# Changing a minibinder against a bacterial Cu-Zn superoxide dismutase

The target, bacterial Cu-Zn superoxide dismutase: MKRNVMVLGTIAASLLLSSTLQAEQSQQIEMHEVSADGVGEPIGTVQVEDSEHGLLLTPSLSDLPAGGHGFHVHENPSCEPGENDSGEMTPALSAGGHYDPDEAGSHEGPYGDGHLGDLPLLTVNDNGEAVTPVLAPRLSVDDLDGRSLMVHAGGDNYSDDPDALGGGGSRIACGVIDLSS

The starting binder: MKFEDYDEKSQELFKKLRELMDENVDKSFEERLEIVDEFMKENGIDKKKIIEALFLYEAQIYKVAKSSKDEKARKKFLKEIEATFKLIIKILE

Predicted starting complex, target first:
């Protein structure tokens, strides 16, 4: 009598709690302003989920300049600044380059054969908000764990021509991706 | 994913889609979705191919927006990029 009732009740309660907590926490990336001085204020989140057609990214960000911004997965789970080759503190340098596990070595956008971490352009409205979902056909949620998510000052033309890495330039927001729990 | 890397048939389809998107920029979201769906049917284009075409369209708009000195025009181009992302998401479900 005691063995059957306790075991069933404990399993049911544990499964419900685990499912709820994991679904809410493991799908969001907290984004912060970054500068040469370090990781700054939070600006919101990016929700990530798998879909039939790839990785769906749903931003809820504020305090960004209006326009189109380069948006990429970077290789390292750090948003800390670092010194460049000239000794200058550079925002989010510790994040490394665009996530490129297959060593493609080129910037070709979200559907090309370049860096796997290259995402569709992040749009920011006139109120400084990024709220429009984008789809990354070559990625899954599993690819993100242990990486970082980056917003660049400039945009992205999905090419290394005329400017390297789509012309995104300096890093202005970053989030460490830790989906393990 | 350069335009020039696609075969001549795909390049012709992408040019037709660009014209279709440009001509209908002032239509409602629902009307534009129907226009894209009909384009896919008429040309035998699957969801993978239409996504490729719409990403190329966005890249072209961004290139024009980046070079524009008119702030009002830049805002209009960026709104079109956003609308195009919404279409892509809706086409895929």

All structures and shifts in binding described here were computed, not measured.

## Tyr62Phe

Tyr62Phe weakened the modelled interaction relative to the starting design. Tyr62, on binder helix 3, had rested against the target's Leu121, Gly155 and Asp156. Phenylalanine lacks only the hydroxyl, so that group probably mattered, though the variant could not be placed reliably on the target.

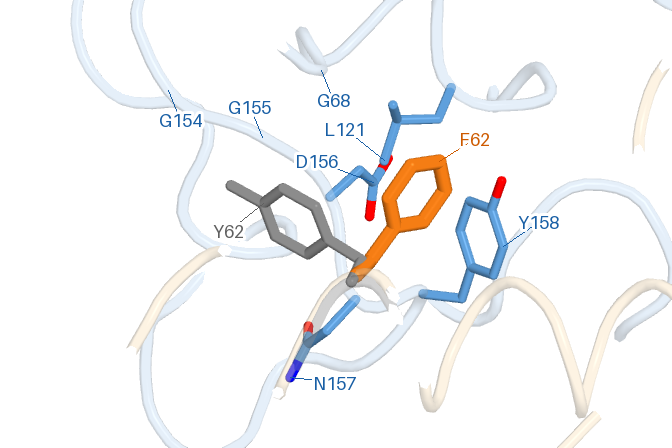
Tyr62Phe overlaid on the earlier pose, with the old side chain gray, the new one orange, and target residues including Leu121 and Gly155 blue. In every panel, a dashed line is a polar contact in that particular model; the discussion ignores those that don't recur across predictions.

## Lys75Asn

The predicted effect of Lys75Asn, on helix 4, was negative. The lysine had touched the target's Asp126, and a shorter, neutral asparagine may have sacrificed a charge attraction. Its own contacts were uncertain.

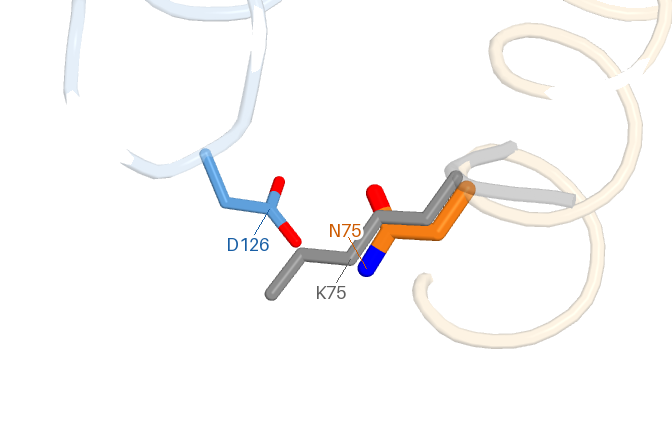
Lys75Asn on the earlier pose, beside target Asp126.

## Ala59Gln/Phe85Val

With Ala59Gln/Phe85Val, the modelled interaction got weaker. Binder Ala59 had met target Tyr158, while binder Phe85 had covered Pro120, Thr123, Thr132 and Val134. No dependable pose emerged, and neither change could be blamed alone.

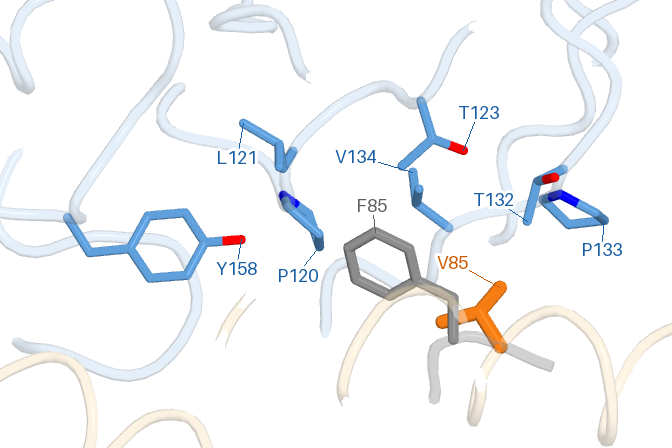
Phe85Val among target Pro120, Thr123, Thr132 and Val134.

## Tyr62Lys

Tyr62Lys had a large negative predicted effect. A flexible, charged chain was presumably a poor substitute for a ring against target Leu121 and Gly155, although its placement remained unresolved.

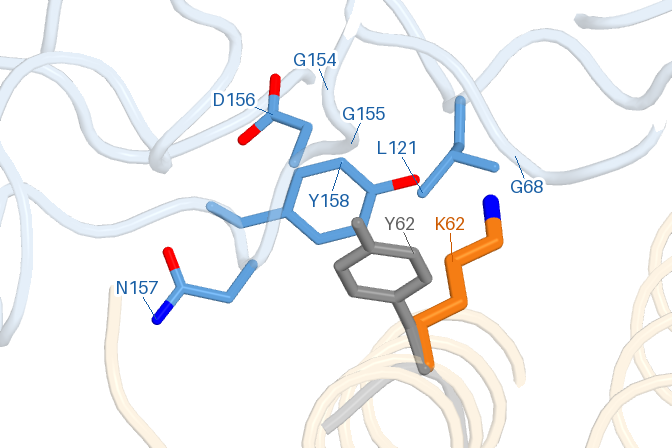
Tyr62Lys on the earlier pose, near target Leu121, Gly155 and Asp156.

## Phe85Ile/Ile89Met

The helix 4 pair Phe85Ile/Ile89Met made the modelled interaction weaker, leaving the starting design as the running best. It removed the ring at 85 and replaced a branched side chain that had sat against target Leu56 and Pro133. Without a trustworthy pose, the cause stayed open.

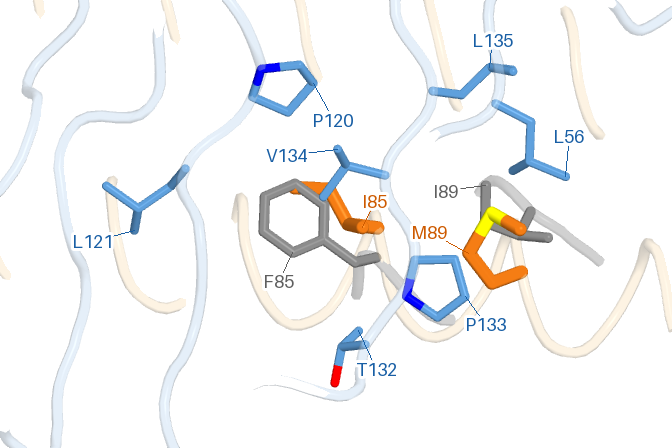
Phe85Ile/Ile89Met with target Leu56, Pro120, Pro133 and Val134.

## Phe55Tyr/Phe85Asn

Phe55Tyr/Phe85Asn made the modelled interaction much stronger and became the running best. On helix 3, Tyr55 kept the contacts with target Pro110, Pro120 and Pro137, lost Tyr111, and added a hydrogen bond to the Leu135 backbone. Binder Asn85 only grazed the area that phenylalanine had covered, and binder Tyr62 lost target Leu121. The new hydrogen bond was a tempting explanation, but this variant could not separate the two changes.

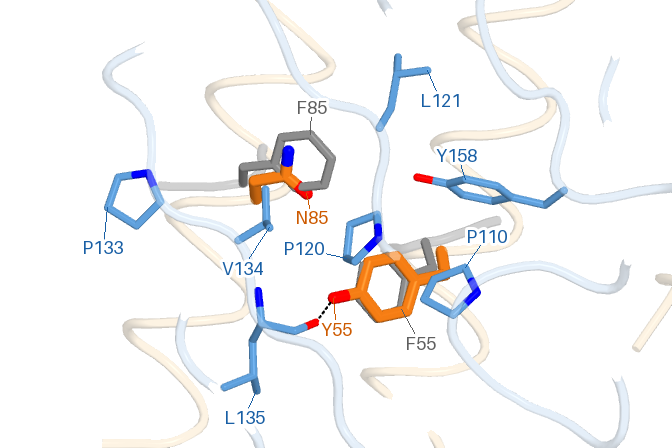
Phe55Tyr/Phe85Asn with target Pro110, Pro120, Val134 and Leu135.

## Lys2Arg

The predicted effect of Lys2Arg was roughly neutral, and it was not kept. This loop lysine had only brushed target Ser159 and Asp161, and arginine brushed just Ser159. Preserving the charge at so marginal a contact plausibly mattered little.

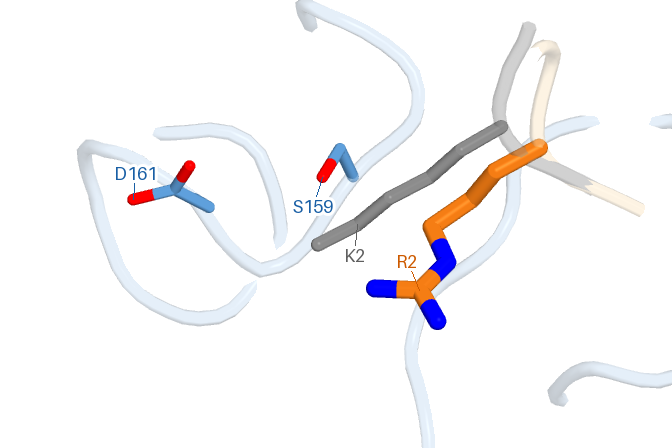
Lys2Arg near target Ser159 and Asp161.

## Glu82Tyr

The modelled interaction weakened with Glu82Tyr. On helix 4, the glutamate had touched target Thr123 and Thr132, hydrogen bonding to the former. Tyrosine retained only Thr132, which binder Lys86 no longer reached. A bulky ring seemed to suit these threonines less than a smaller polar group.

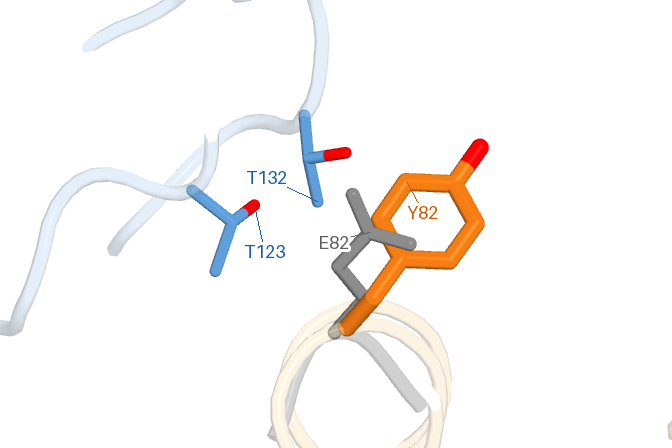
Glu82Tyr beside target Thr123 and Thr132.

## Tyr6Leu/Ile51Val

Tyr6Leu/Ile51Val had a positive predicted effect, and both changes were carried forward. Neither loop position 6 nor helix 3 position 51 touched the target consistently, before or after. Elsewhere, binder Tyr62 regained target Leu121 and binder Ile81 lost target Thr123. The contacts offered no clear explanation for the gain.

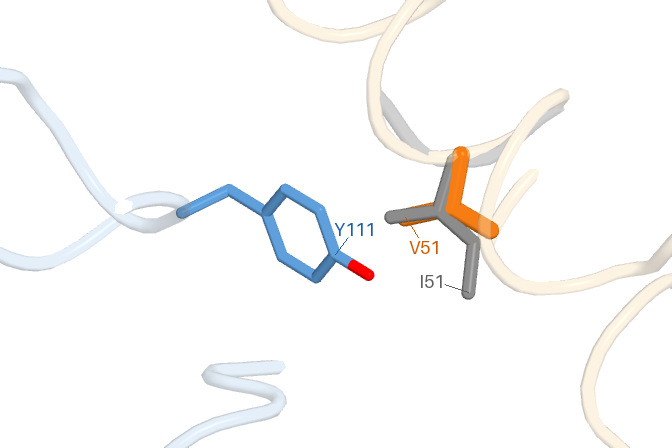
Ile51Val with target Tyr111.

## Leu78Ile

Leu78Ile strengthened the modelled interaction and joined the running best. Both side chains reached from helix 4 to target Gly67 and Thr123, but now binder Ile81 also met Thr123, and binder Asn85 met target Val134. Branching closer to the backbone may have helped the helix settle.

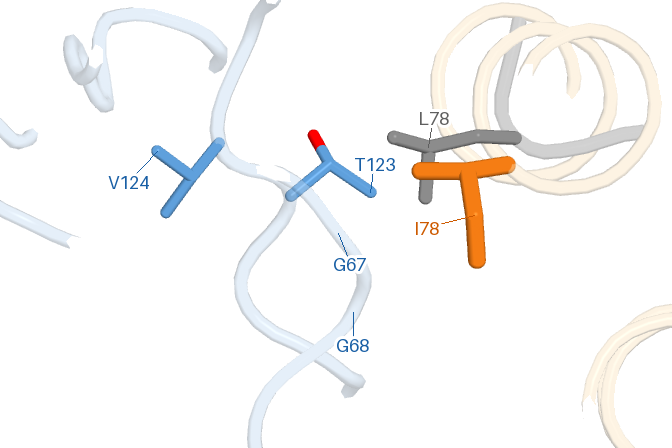
Leu78Ile beside target Gly67 and Thr123.

## Glu52Asp/Glu82Gln

For Glu52Asp/Glu82Gln, the predicted effect was strongly negative. Binder Asp52 still touched target Tyr111. At binder position 82, the hydrogen bond moved from target Thr132 to Thr123, while nearby Asn85 lost target Val134. These modest shifts did not account for so large a drop.

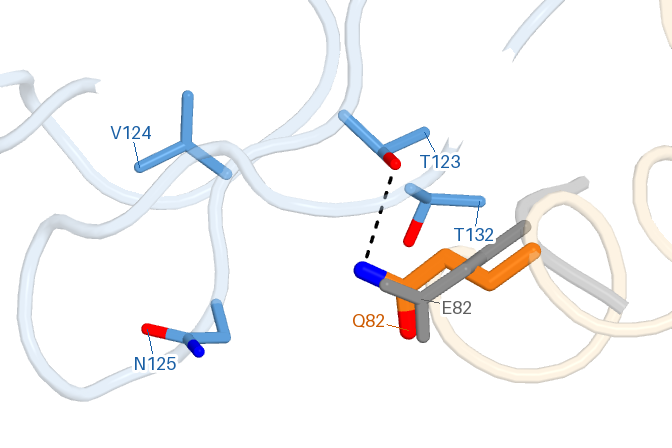
Glu82Gln near target Thr123 and Thr132.

## Asn85Leu/Ile89Leu

Asn85Leu/Ile89Leu left the modelled interaction far weaker. Binder Leu85 kept target Val134, while binder Leu89 kept Pro133 but exchanged Leu56 and Val134 for Leu135. Helix 3 contacts shifted too, with Tyr55 trading target Pro137 and Tyr158 for Tyr111. Together, the leucines may have altered how both helices sat.

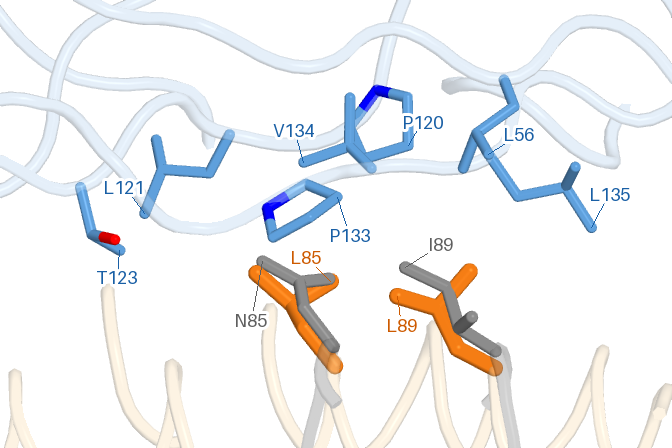
Asn85Leu/Ile89Leu with target Leu56, Pro133, Val134 and Leu135.

## Glu82Ser/Ile89Val

The modelled interaction was essentially unchanged by Glu82Ser/Ile89Val, so the running best stood. Serine preserved the hydrogen bond to target Thr132, and valine still reached Leu56, Pro133 and Val134. Elsewhere, one hydrogen bond formed and another broke. The smaller side chains apparently did much the same jobs.

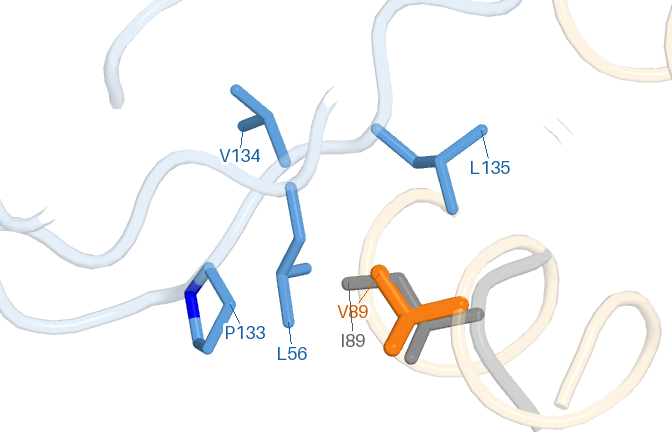
Ile89Val among target Leu56, Pro133 and Val134.

## Glu52Trp/Tyr62Thr

Glu52Trp/Tyr62Thr sharply weakened the modelled interaction. Tryptophan touched target Tyr111, as glutamate had. In the running best, binder Tyr62 spanned target Leu121, Gly155, Asp156 and Asn157 and hydrogen bonded to the Gly155 backbone, whereas threonine reached only Leu121. That lost reach was a likely cause, though tryptophan may have contributed.

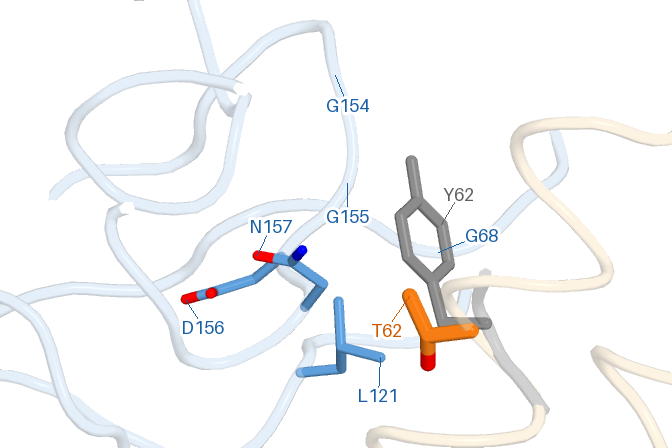
Tyr62Thr with target Leu121, Gly155, Asp156 and Asn157.

## Tyr55Phe

The reversal Tyr55Phe had a positive predicted effect and was kept. Phenylalanine gave up the hydrogen bond to target Leu135 but regained Tyr111, retaining Pro110, Pro120, Pro137 and Tyr158. Binder Asn85 also gained a hydrogen bond to the target's Leu121 backbone.

This proline-rich patch seemed to prefer a nonpolar ring. By inference, the earlier gain from Phe55Tyr/Phe85Asn came from the asparagine, although the binder had since changed elsewhere.

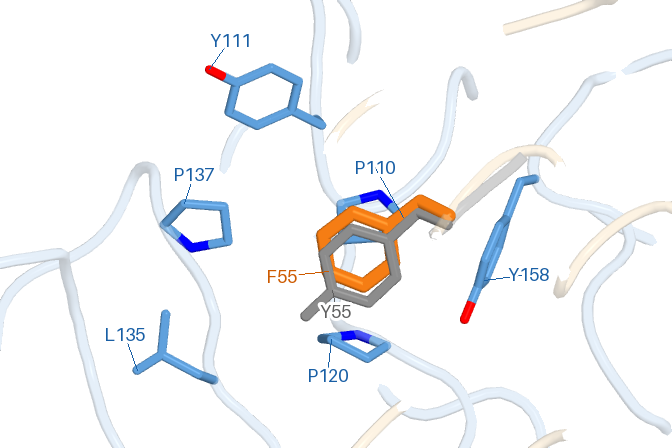
Tyr55Phe among target Pro110, Tyr111, Pro120 and Pro137.

## Glu58Val/Tyr62Asn

A much weaker modelled interaction followed Glu58Val/Tyr62Asn. Valine could not replace the glutamate's hydrogen bond to target Tyr158, and asparagine touched only Leu121, losing Gly155 through Asn157. Both changes withdrew helix 3 contacts from the same target loop, so either could have been costly.

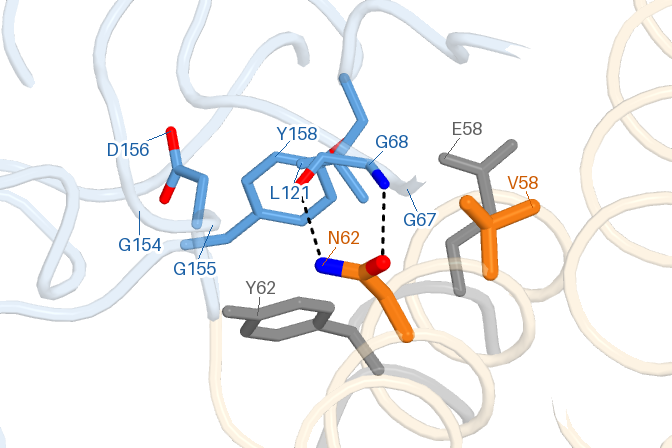
Glu58Val/Tyr62Asn near target Leu121, Gly155 and Tyr158.

## Met1His/Ala59Tyr

The predicted effect of Met1His/Ala59Tyr was large and negative. Binder Met1 had leaned on target Tyr111 and shared a backbone hydrogen bond with Tyr158, but histidine merely skimmed Gly112. Binder Tyr59 kept alanine's contacts with target Asn157 and Tyr158, while binder Asn85 lost both its partners. A loosened terminus or crowding at 59 could have been responsible.

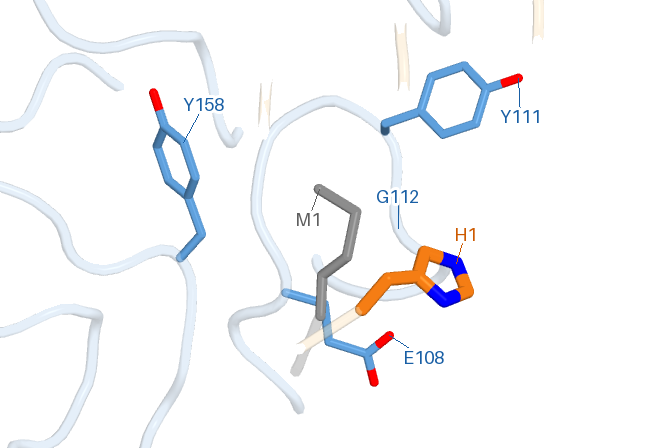
Met1His with target Tyr111, Gly112 and Tyr158.

## Tyr6Leu/Ile51Val/Leu78Ile/Phe85Asn

The overall best design carried these four changes, and its modelled interaction was much stronger than the starting design's, with a confidently predicted interface.

Its sequence: MKFEDLDEKSQELFKKLRELMDENVDKSFEERLEIVDEFMKENGIDKKKIVEALFLYEAQIYKVAKSSKDEKARKKFIKEIEATNKLIIKILE

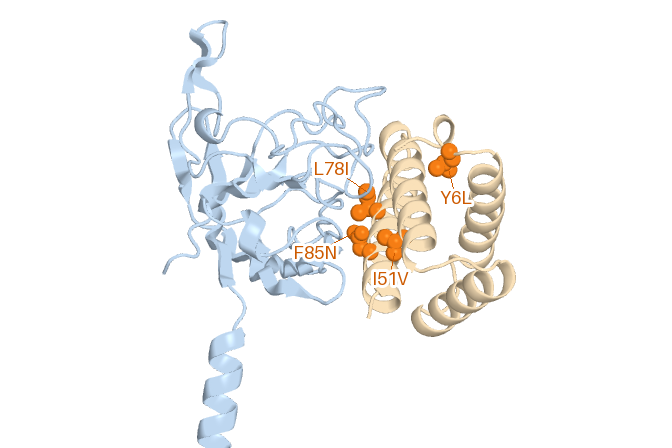
The final complex, with the target pale blue, the binder pale orange and the side chains that differ from the start as orange spheres.

## What this target wants from a binder

On binder helix 3, the predictions favored two aromatic anchors: phenylalanine at 55 against the target's prolines, and tyrosine at 62 reaching the Gly155 backbone. Around them, the best design retained a small Ala59 and contacts from Met1 and Glu58 to target Tyr158. Binder Lys2, Lys66 and Lys75 formed salt bridges with target Asp161, Asp163 and Asp126, respectively.

On helix 4, they favored isoleucine at 78 and, by inference, a small polar asparagine at 85. Glutamate at 82 suited the target's threonines and isoleucine at 89 its hydrophobic patch around Leu56, with serine and valine tolerated there as a pair. Binder Leu6 and Val51 helped together without steady target contact.

The predictions argued against replacing binder Tyr62, swapping Lys75 for asparagine, or putting tyrosine at 82. Valine, isoleucine and leucine at 85 also looked best avoided, though each was tried only alongside another change.